# Nanobody variants against a Streptomyces biotin carboxyl carrier protein

The starting design was a 118-residue nanobody that sat with all three CDRs and part of its framework against strands and loops of its target, the biotin carboxyl carrier protein of a Streptomyces acetyl-CoA carboxylase. Nothing was measured at the bench: all structures and effects on binding were computed.

Target sequence: MVHRLTERAEVMSVSRELQVVASPVVGTFHAAPPQPNASPFVAVGQSVREGDTLCIVEAQGLMNEIPAERAGVIAERLVDHGAPVEYGQPLFTIK

Starting nanobody: EVQLVESGGGLVQPGGSLTLSCAASGFTFSDYVMAWYRQAPGKKRELVAGIARLGYTKYMDSVKGRFTISRDNAKNSVYLQMNSLRAEDTAVYYCAAKSWLGGYTQYWGQGTLVTVSS

A model of the two together, with the target as the first chain:
Amino acid sequence: MVHRLTERAEVMSVSRELQVVASPVVGTFHAAPPQPNASPFVAVGQSVREGDTLCIVEAQGLMNEIPAERAGVIAERLVDHGAPVEYGQPLFTIK
Amino acid sequence: EVQLVESGGGLVQPGGSLTLSCAASGFTFSDYVMAWYRQAPGKKRELVAGIARLGYTKYMDSVKGRFTISRDNAKNSVYLQMNSLRAEDTAVYYCAAKSWLGGYTQYWGQGTLVTVSS
């Protein structure tokens, strides 16, 4: 049946395209550069390339830029600016 | 072989200035957060200033406005410009390189002494 092909394609697309970006360290999440009135590094729906900075996780006073590991589109930001994060905690999803 | 070599320490009067330098080798310098720490006799080592891979900086409160950290990735070097020095800034200053990407890694220099005294 032709319908099964469409359903399989949709499932395969979602599962193979979703990238979860996790924190490499316990710290504080920063959605934007540490400057007054700075815009966030990325927004939901924005295209990113490998190496683009998505956020900073501040650990023990040191700023760690967290890059996209591959190109895609920001699907969700899972953490609020200024919130604490744990090692391995999801920060973004990228499709 | 990884090396971090600090230089520029010395004796200076209160209100004076010094520039510390740290030359790095043996690792991909541009992949690391760089920092200066200091340790005064009888005290714990403390973070003075840090600089992220793309240049974002952070300072301990007591040095804000007096100290400036910078990096030159082409020279594999990080610097600490110290102005308006005070007796309380007397310490051994250590260069550190840290990365949390791909697993935690840190490297330390052997330190350079800064003495602020009349």
């Amino acid at each position: 049946m032709v319908h099964r092909l469409t359903e399989r394609a949709e499932v395969m697309s979602v599962s193979r395209e979703l990238q979860v970006v996790a924190s490499p360290v316990v710290g504080t999440f920063h959605a934007a550069p540490p400057q007054p009135n700075a815009s966030p590094f990325v927004a939901v729906g924005q295209s990113v390339r490998e190496g683009d900075t998505l956020c900073i996780v501040e650990a023990q006073g040191l700023m760690n830029e967290i890059p996209a590991e591959r190109a895609g589109v920001i699907a969700e930001r899972l953490v609020d600016h200024g919130a604490p994060v744990e090692y391995g905690q999801p920060l973004f999803t990228i499709k | 072989e990884v090396q971090l070599v600090e230089s520029g320490g010395g004796l200076v009067q209160p209100g004076g200035s010094l520039t510390l330098s740290c030359a790095a080798s043996g690792f991909t310098f541009s992949d690391y957060v760089m920092a200066w720490y200091r340790q005064a006799p009888g005290k714990k080592r403390e973070l003075v200033a840090g600089i992220a891979r793309l240049g974002y900086t952070k300072y301990m409160d007591s040095v804000k406005g007096r100290f400036t950290i910078s990096r030159d990735n082409a020279k594999n070097s990080v610097y600490l410009q110290m102005n308006s020095l005070r007796a309380e800034d007397t310490a051994v200053y250590y260069c550190a390189a840290k990365s949390w990407l791909g697993g935690y890694t840190q490297y330390w220099g052997q330190g350079t002494l800064v003495t602020v005294s009349s």

Numbering runs sequentially along each chain, without an antibody scheme. Target L62 lay among binder V33, A35, L47, K98 and W100, and that CDR3 tryptophan also covered target P24, V25, A59 and N64. In CDR2, R53 and L54 made backbone hydrogen bonds to target E65, with R53 adding a salt bridge. Binder Y56 rested on a largely nonpolar patch, and binder K58 paired with target E58. This design was the first lead, and each variant was built on the current lead and compared with it.

1. Y56→R in CDR2 made predicted affinity far lower. The tyrosine had lain against target P33, P34, F41, I56 and E65, whereas the arginine variant could not be placed reliably. Prolines and a phenylalanine suit an aromatic ring, and probably offered little to a flexible, charged side chain.

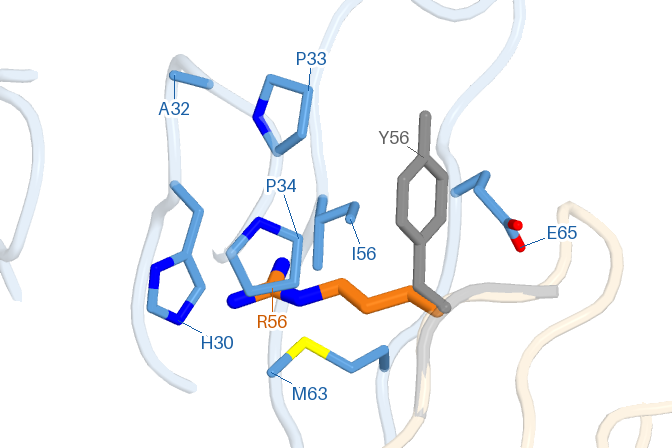
Y56→R on the lead's pose near target P33, P34 and I56, with the old side chain gray, the new one orange and target residues blue. Each close-up shows one of several predicted models, with close polar atoms joined by dashes; the text counts only contacts that most of the models share.

2. With L54→G and W100→F, the variant ranked far lower. Its binding mode was uncertain. Glycine may have loosened the backbone that bonded to target E65, and phenylalanine may have covered less of the surface around target P24 and L62, but the effects could not be separated.

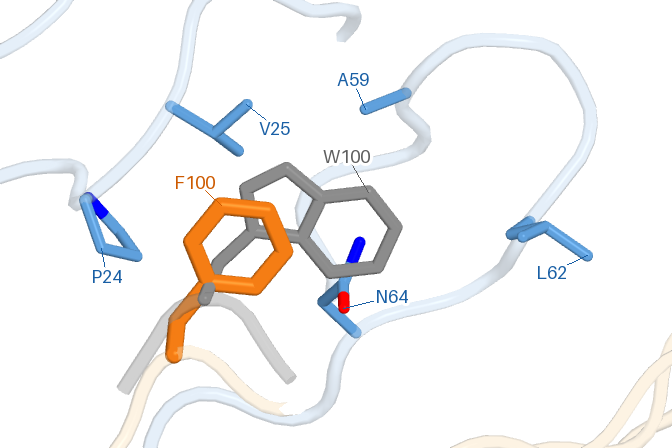
W100→F on the lead's pose, beside target P24, V25, A59, L62 and N64.

3. The predicted effect of S99→R in CDR3 was strongly negative. The serine had made no persistent contact with the target, and the variant had no dependable pose, so the contacts did not explain the result.

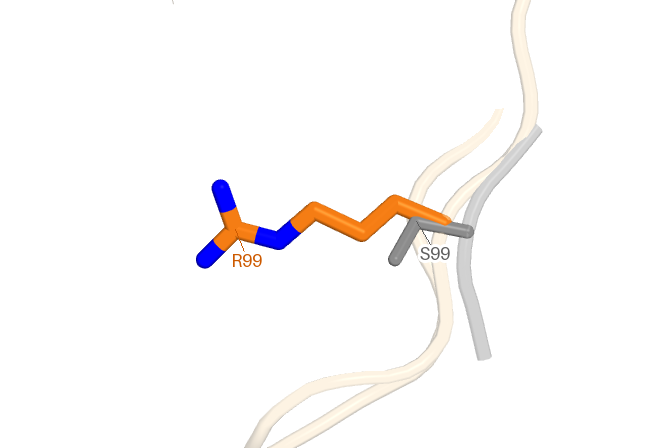
S99→R on the lead's pose, with no target residue near enough to draw.

4. Combining V33→L in CDR1 with K98→E in CDR3 was predicted to destabilize the complex severely. Both original residues had touched target L62, and no clear arrangement replaced theirs. Extra bulk or a reversed charge beside that leucine could have been responsible.

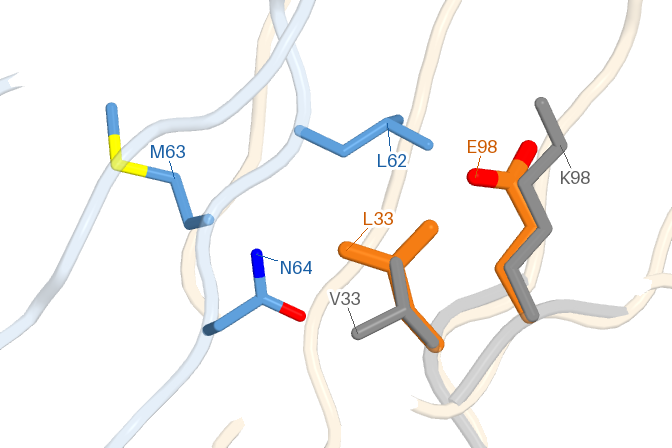
V33→L and K98→E on the lead's pose, near target L62, M63 and N64.

5. After A35→I, the modelled interface deteriorated sharply. The alanine's methyl group had met target L62, while the isoleucine variant found no convincing orientation. A larger, branched side chain probably took up space that the target leucine needed.

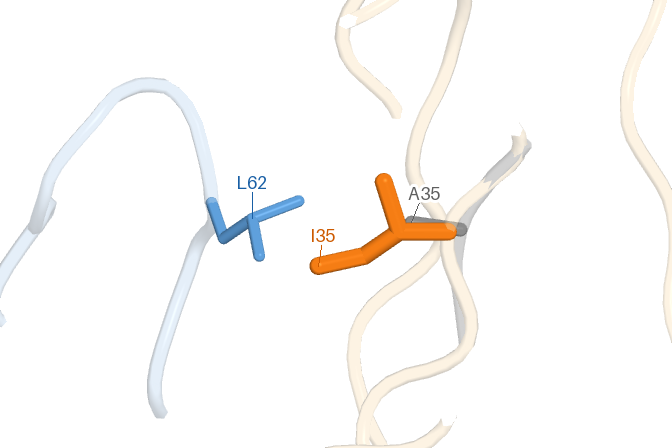
A35→I on the lead's pose, next to target L62.

6. The CDR2 replacements L54→S and K58→S ranked far lower. Binder L54 had leaned on target E65, while binder K58 had touched target M63 and formed the salt bridge to target E58. Serines would be expected to give up both packing and charge pairing, although the variant's placement was too uncertain to show this.

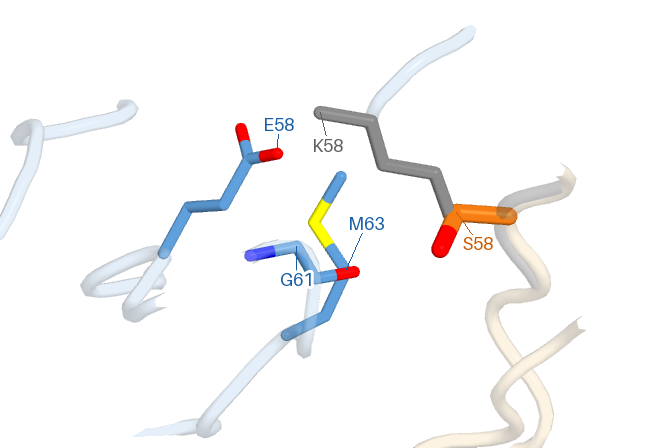
K58→S on the lead's pose, near target E58, G61 and M63.

7. With W100→Y and Q106→E, both in CDR3, predicted affinity was higher. Tyrosine kept the tryptophan's contacts with target P24, V25 and N64 but let go of A59 and L62. Binder position 106 had no lasting contact before or after. The smaller ring may have fitted more easily, or the new charge may have acted indirectly. Both replacements were carried into the current lead.

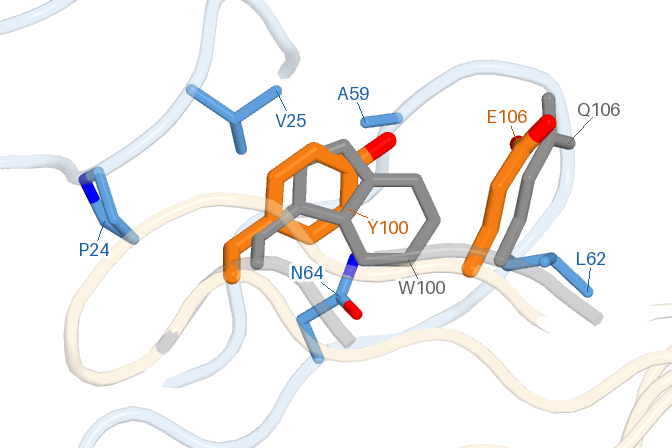
W100→Y and Q106→E, with target P24, V25, A59, L62 and N64.

8. L54→A improved the modelled interface and was carried forward. Alanine lost the leucine's packing against target E65 but kept the backbone hydrogen bond, suggesting that the main chain supplied the important interaction here. The contacts gave no clear reason for the gain itself.

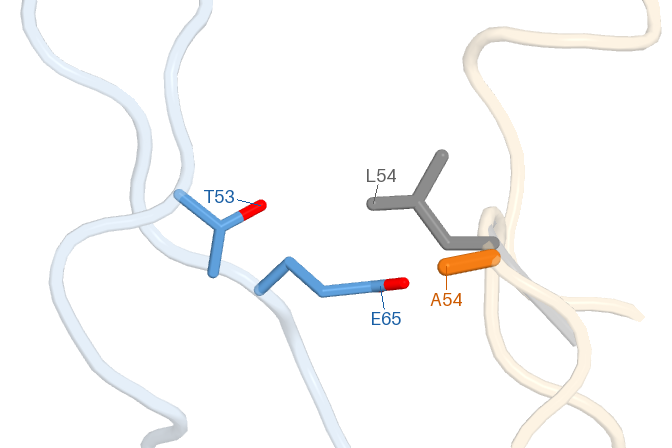
L54→A beside target T53 and E65.

9. A52→S, together with the reversal A54→L, was predicted to stabilize the complex, and this variant became the current lead. Binder A52 had only grazed target M63 and E65, whereas serine packed against M63 and hydrogen-bonded to E65. The returning leucine regained its packing on that glutamate. This design differed from variant 7 only by the serine and ranked above it, so the serine helped in that background, probably by offering a hydroxyl to the acidic target residue.

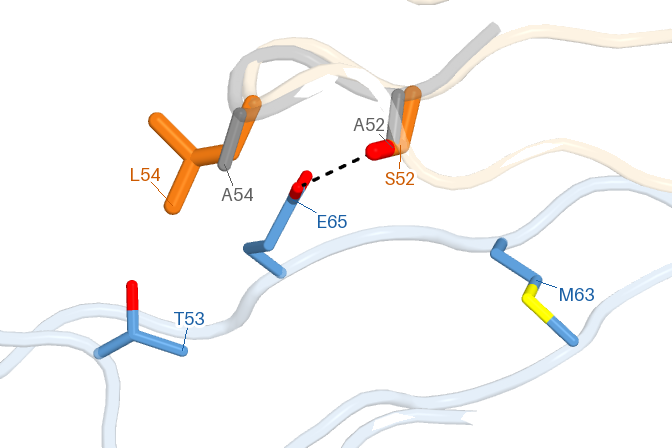
A52→S and A54→L, with target T53, M63 and E65.

10. The pair K98→H and Y100→W ranked lower. Histidine still touched target L62, and tryptophan kept target P24 and N64 while trading V25 for I66 and P67. Elsewhere, binder V33 lost target N64 and binder L101 lost target P67, which suggested a shift in how the loops were seated.

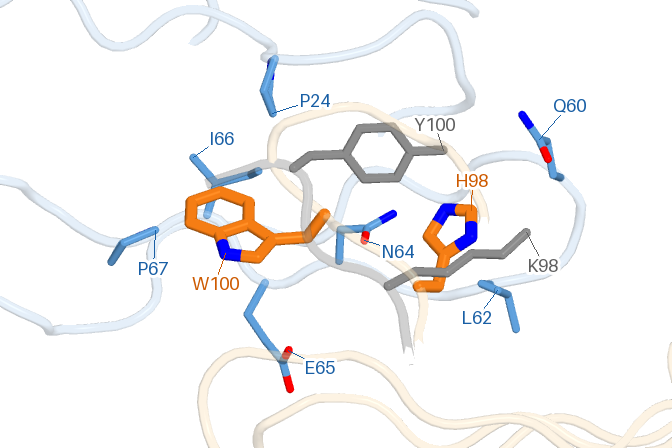
K98→H and Y100→W, near target P24, L62, N64, I66 and P67.

11. K58→E with Y100→N gave far lower predicted affinity. No trustworthy pose emerged. The first replacement would turn the salt bridge with target E58 into a meeting of like charges, and the second would remove the ring from target P24, V25 and N64. Either could have been costly.

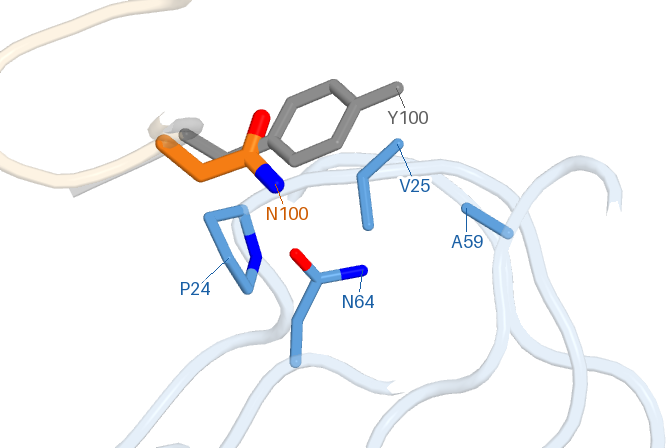
Y100→N on the lead's pose, beside target P24, V25, A59 and N64.

12. On its own, K98→H had a strongly negative predicted effect. Contact with target L62 survived, but binder V33, Y100 and L101 lost target N64, V25 and P67, respectively. A rigid ring in place of the flexible lysine seemed to unsettle its neighbours. Histidine was therefore the likely liability in variant 10, where tryptophan may have softened the damage.

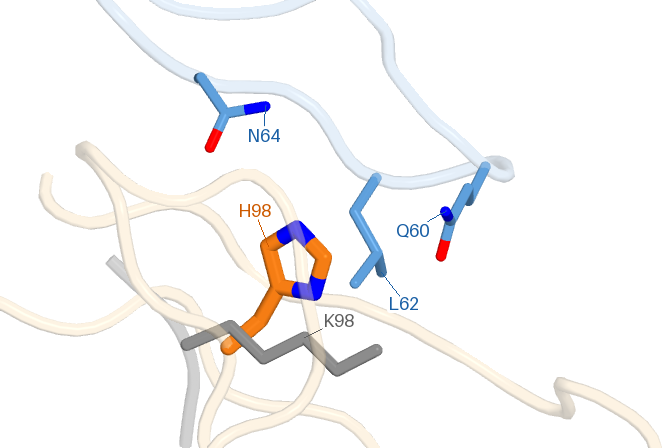
K98→H beside target Q60, L62 and N64.

13. Y100→H left predicted affinity about the same, and the current lead kept tyrosine. Histidine stayed on target P24 and V25 but no longer reached N64. In this background, a ring against the proline and valine appeared to be enough.

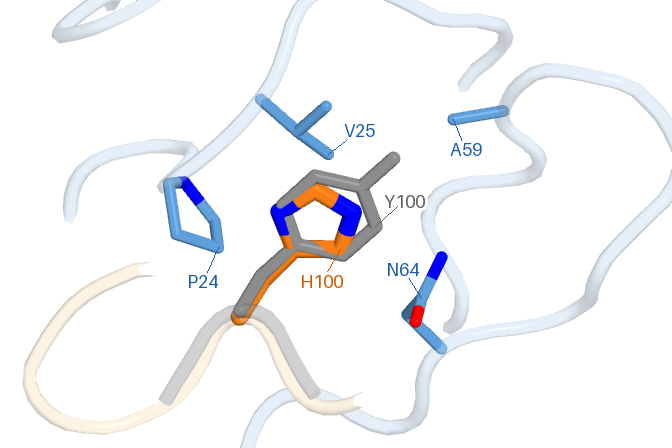
Y100→H, with target P24, V25, A59 and N64.

14. With V33→I and K58→G, the modelled interface deteriorated. Isoleucine preserved the valine's contacts with target L62 and N64. Glycine gave up the salt bridge to target E58 and merely brushed target G61, making it the likelier cause.

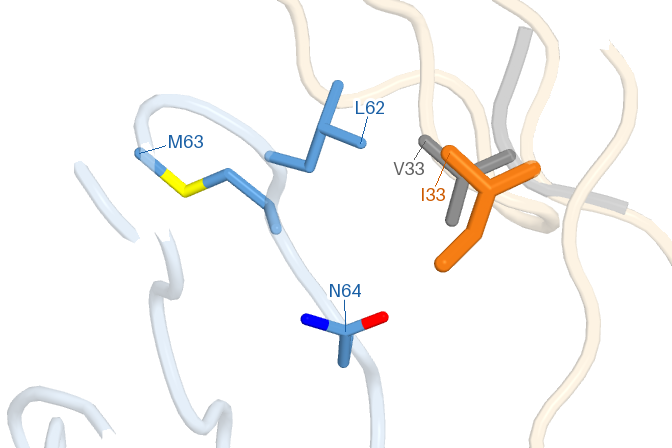
V33→I near target L62, M63 and N64.

15. V33→I alone ranked about level with the current lead and was not retained. Both β-branched side chains met target L62 and N64, so the extra carbon was apparently tolerated. This pointed to the loss of binder K58 as the problem in variant 14.

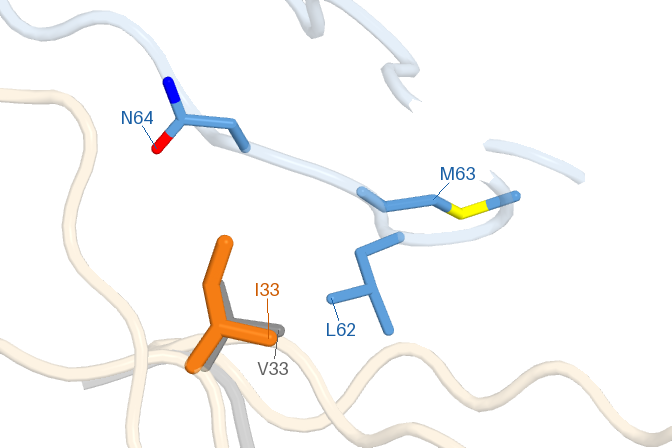
V33→I beside target L62, M63 and N64.

16. V33→A combined with L101→Y was predicted to destabilize the complex greatly. Alanine lost target L62 and only skimmed M63 and N64, while tyrosine scarcely reached target P67, where the leucine had packed. Binder K58 gained contact with target M63, which did not compensate. Poorer packing at either site could have accounted for the drop.

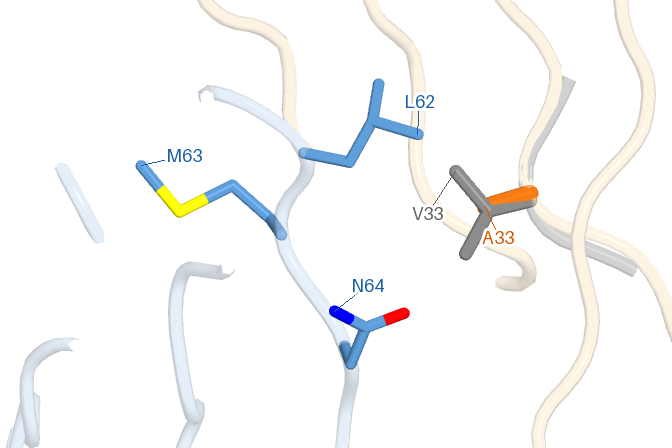
V33→A, with target L62, M63 and N64.

The best design overall was variant 9, which carried A52→S, W100→Y and Q106→E. It ranked far higher than the start, and its interface was predicted with confidence.

Final nanobody: EVQLVESGGGLVQPGGSLTLSCAASGFTFSDYVMAWYRQAPGKKRELVAGISRLGYTKYMDSVKGRFTISRDNAKNSVYLQMNSLRAEDTAVYYCAAKSYLGGYTEYWGQGTLVTVSS

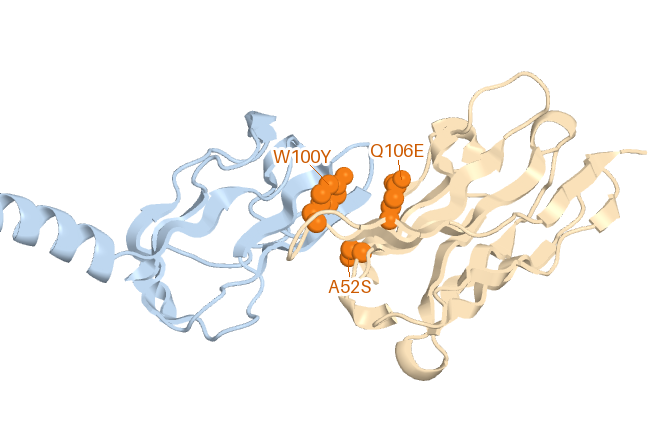
The whole final complex, with the target pale blue, the binder pale orange and the side chains that differ from the start as orange spheres.

Against this target, the predictions favored a close fit around target L62, formed by binder V33, A35, L47 and K98. Position 33 accepted valine or isoleucine, position 35 did better as alanine than isoleucine, and position 98 did best as lysine. In CDR2, they favored serine at 52 and backbone hydrogen bonds from 53 and 54, all directed at target E65, along with tyrosine at 56 on the nonpolar patch and lysine at 58 opposite target E58. In CDR3, they favored a ring at 100, tyrosine or histidine, over target P24 and V25, and the best design kept leucine at 101 against target P67.

The predictions argued against bulk at binder position 35, arginine at 56 or 99, histidine at 98, and removal of the lysine at 58. Leucine or alanine at 33, glycine or serine at 54, glutamate at 98, phenylalanine or asparagine at 100, and tyrosine at 101 appeared only in unfavorable pairs, so their individual costs remained uncertain.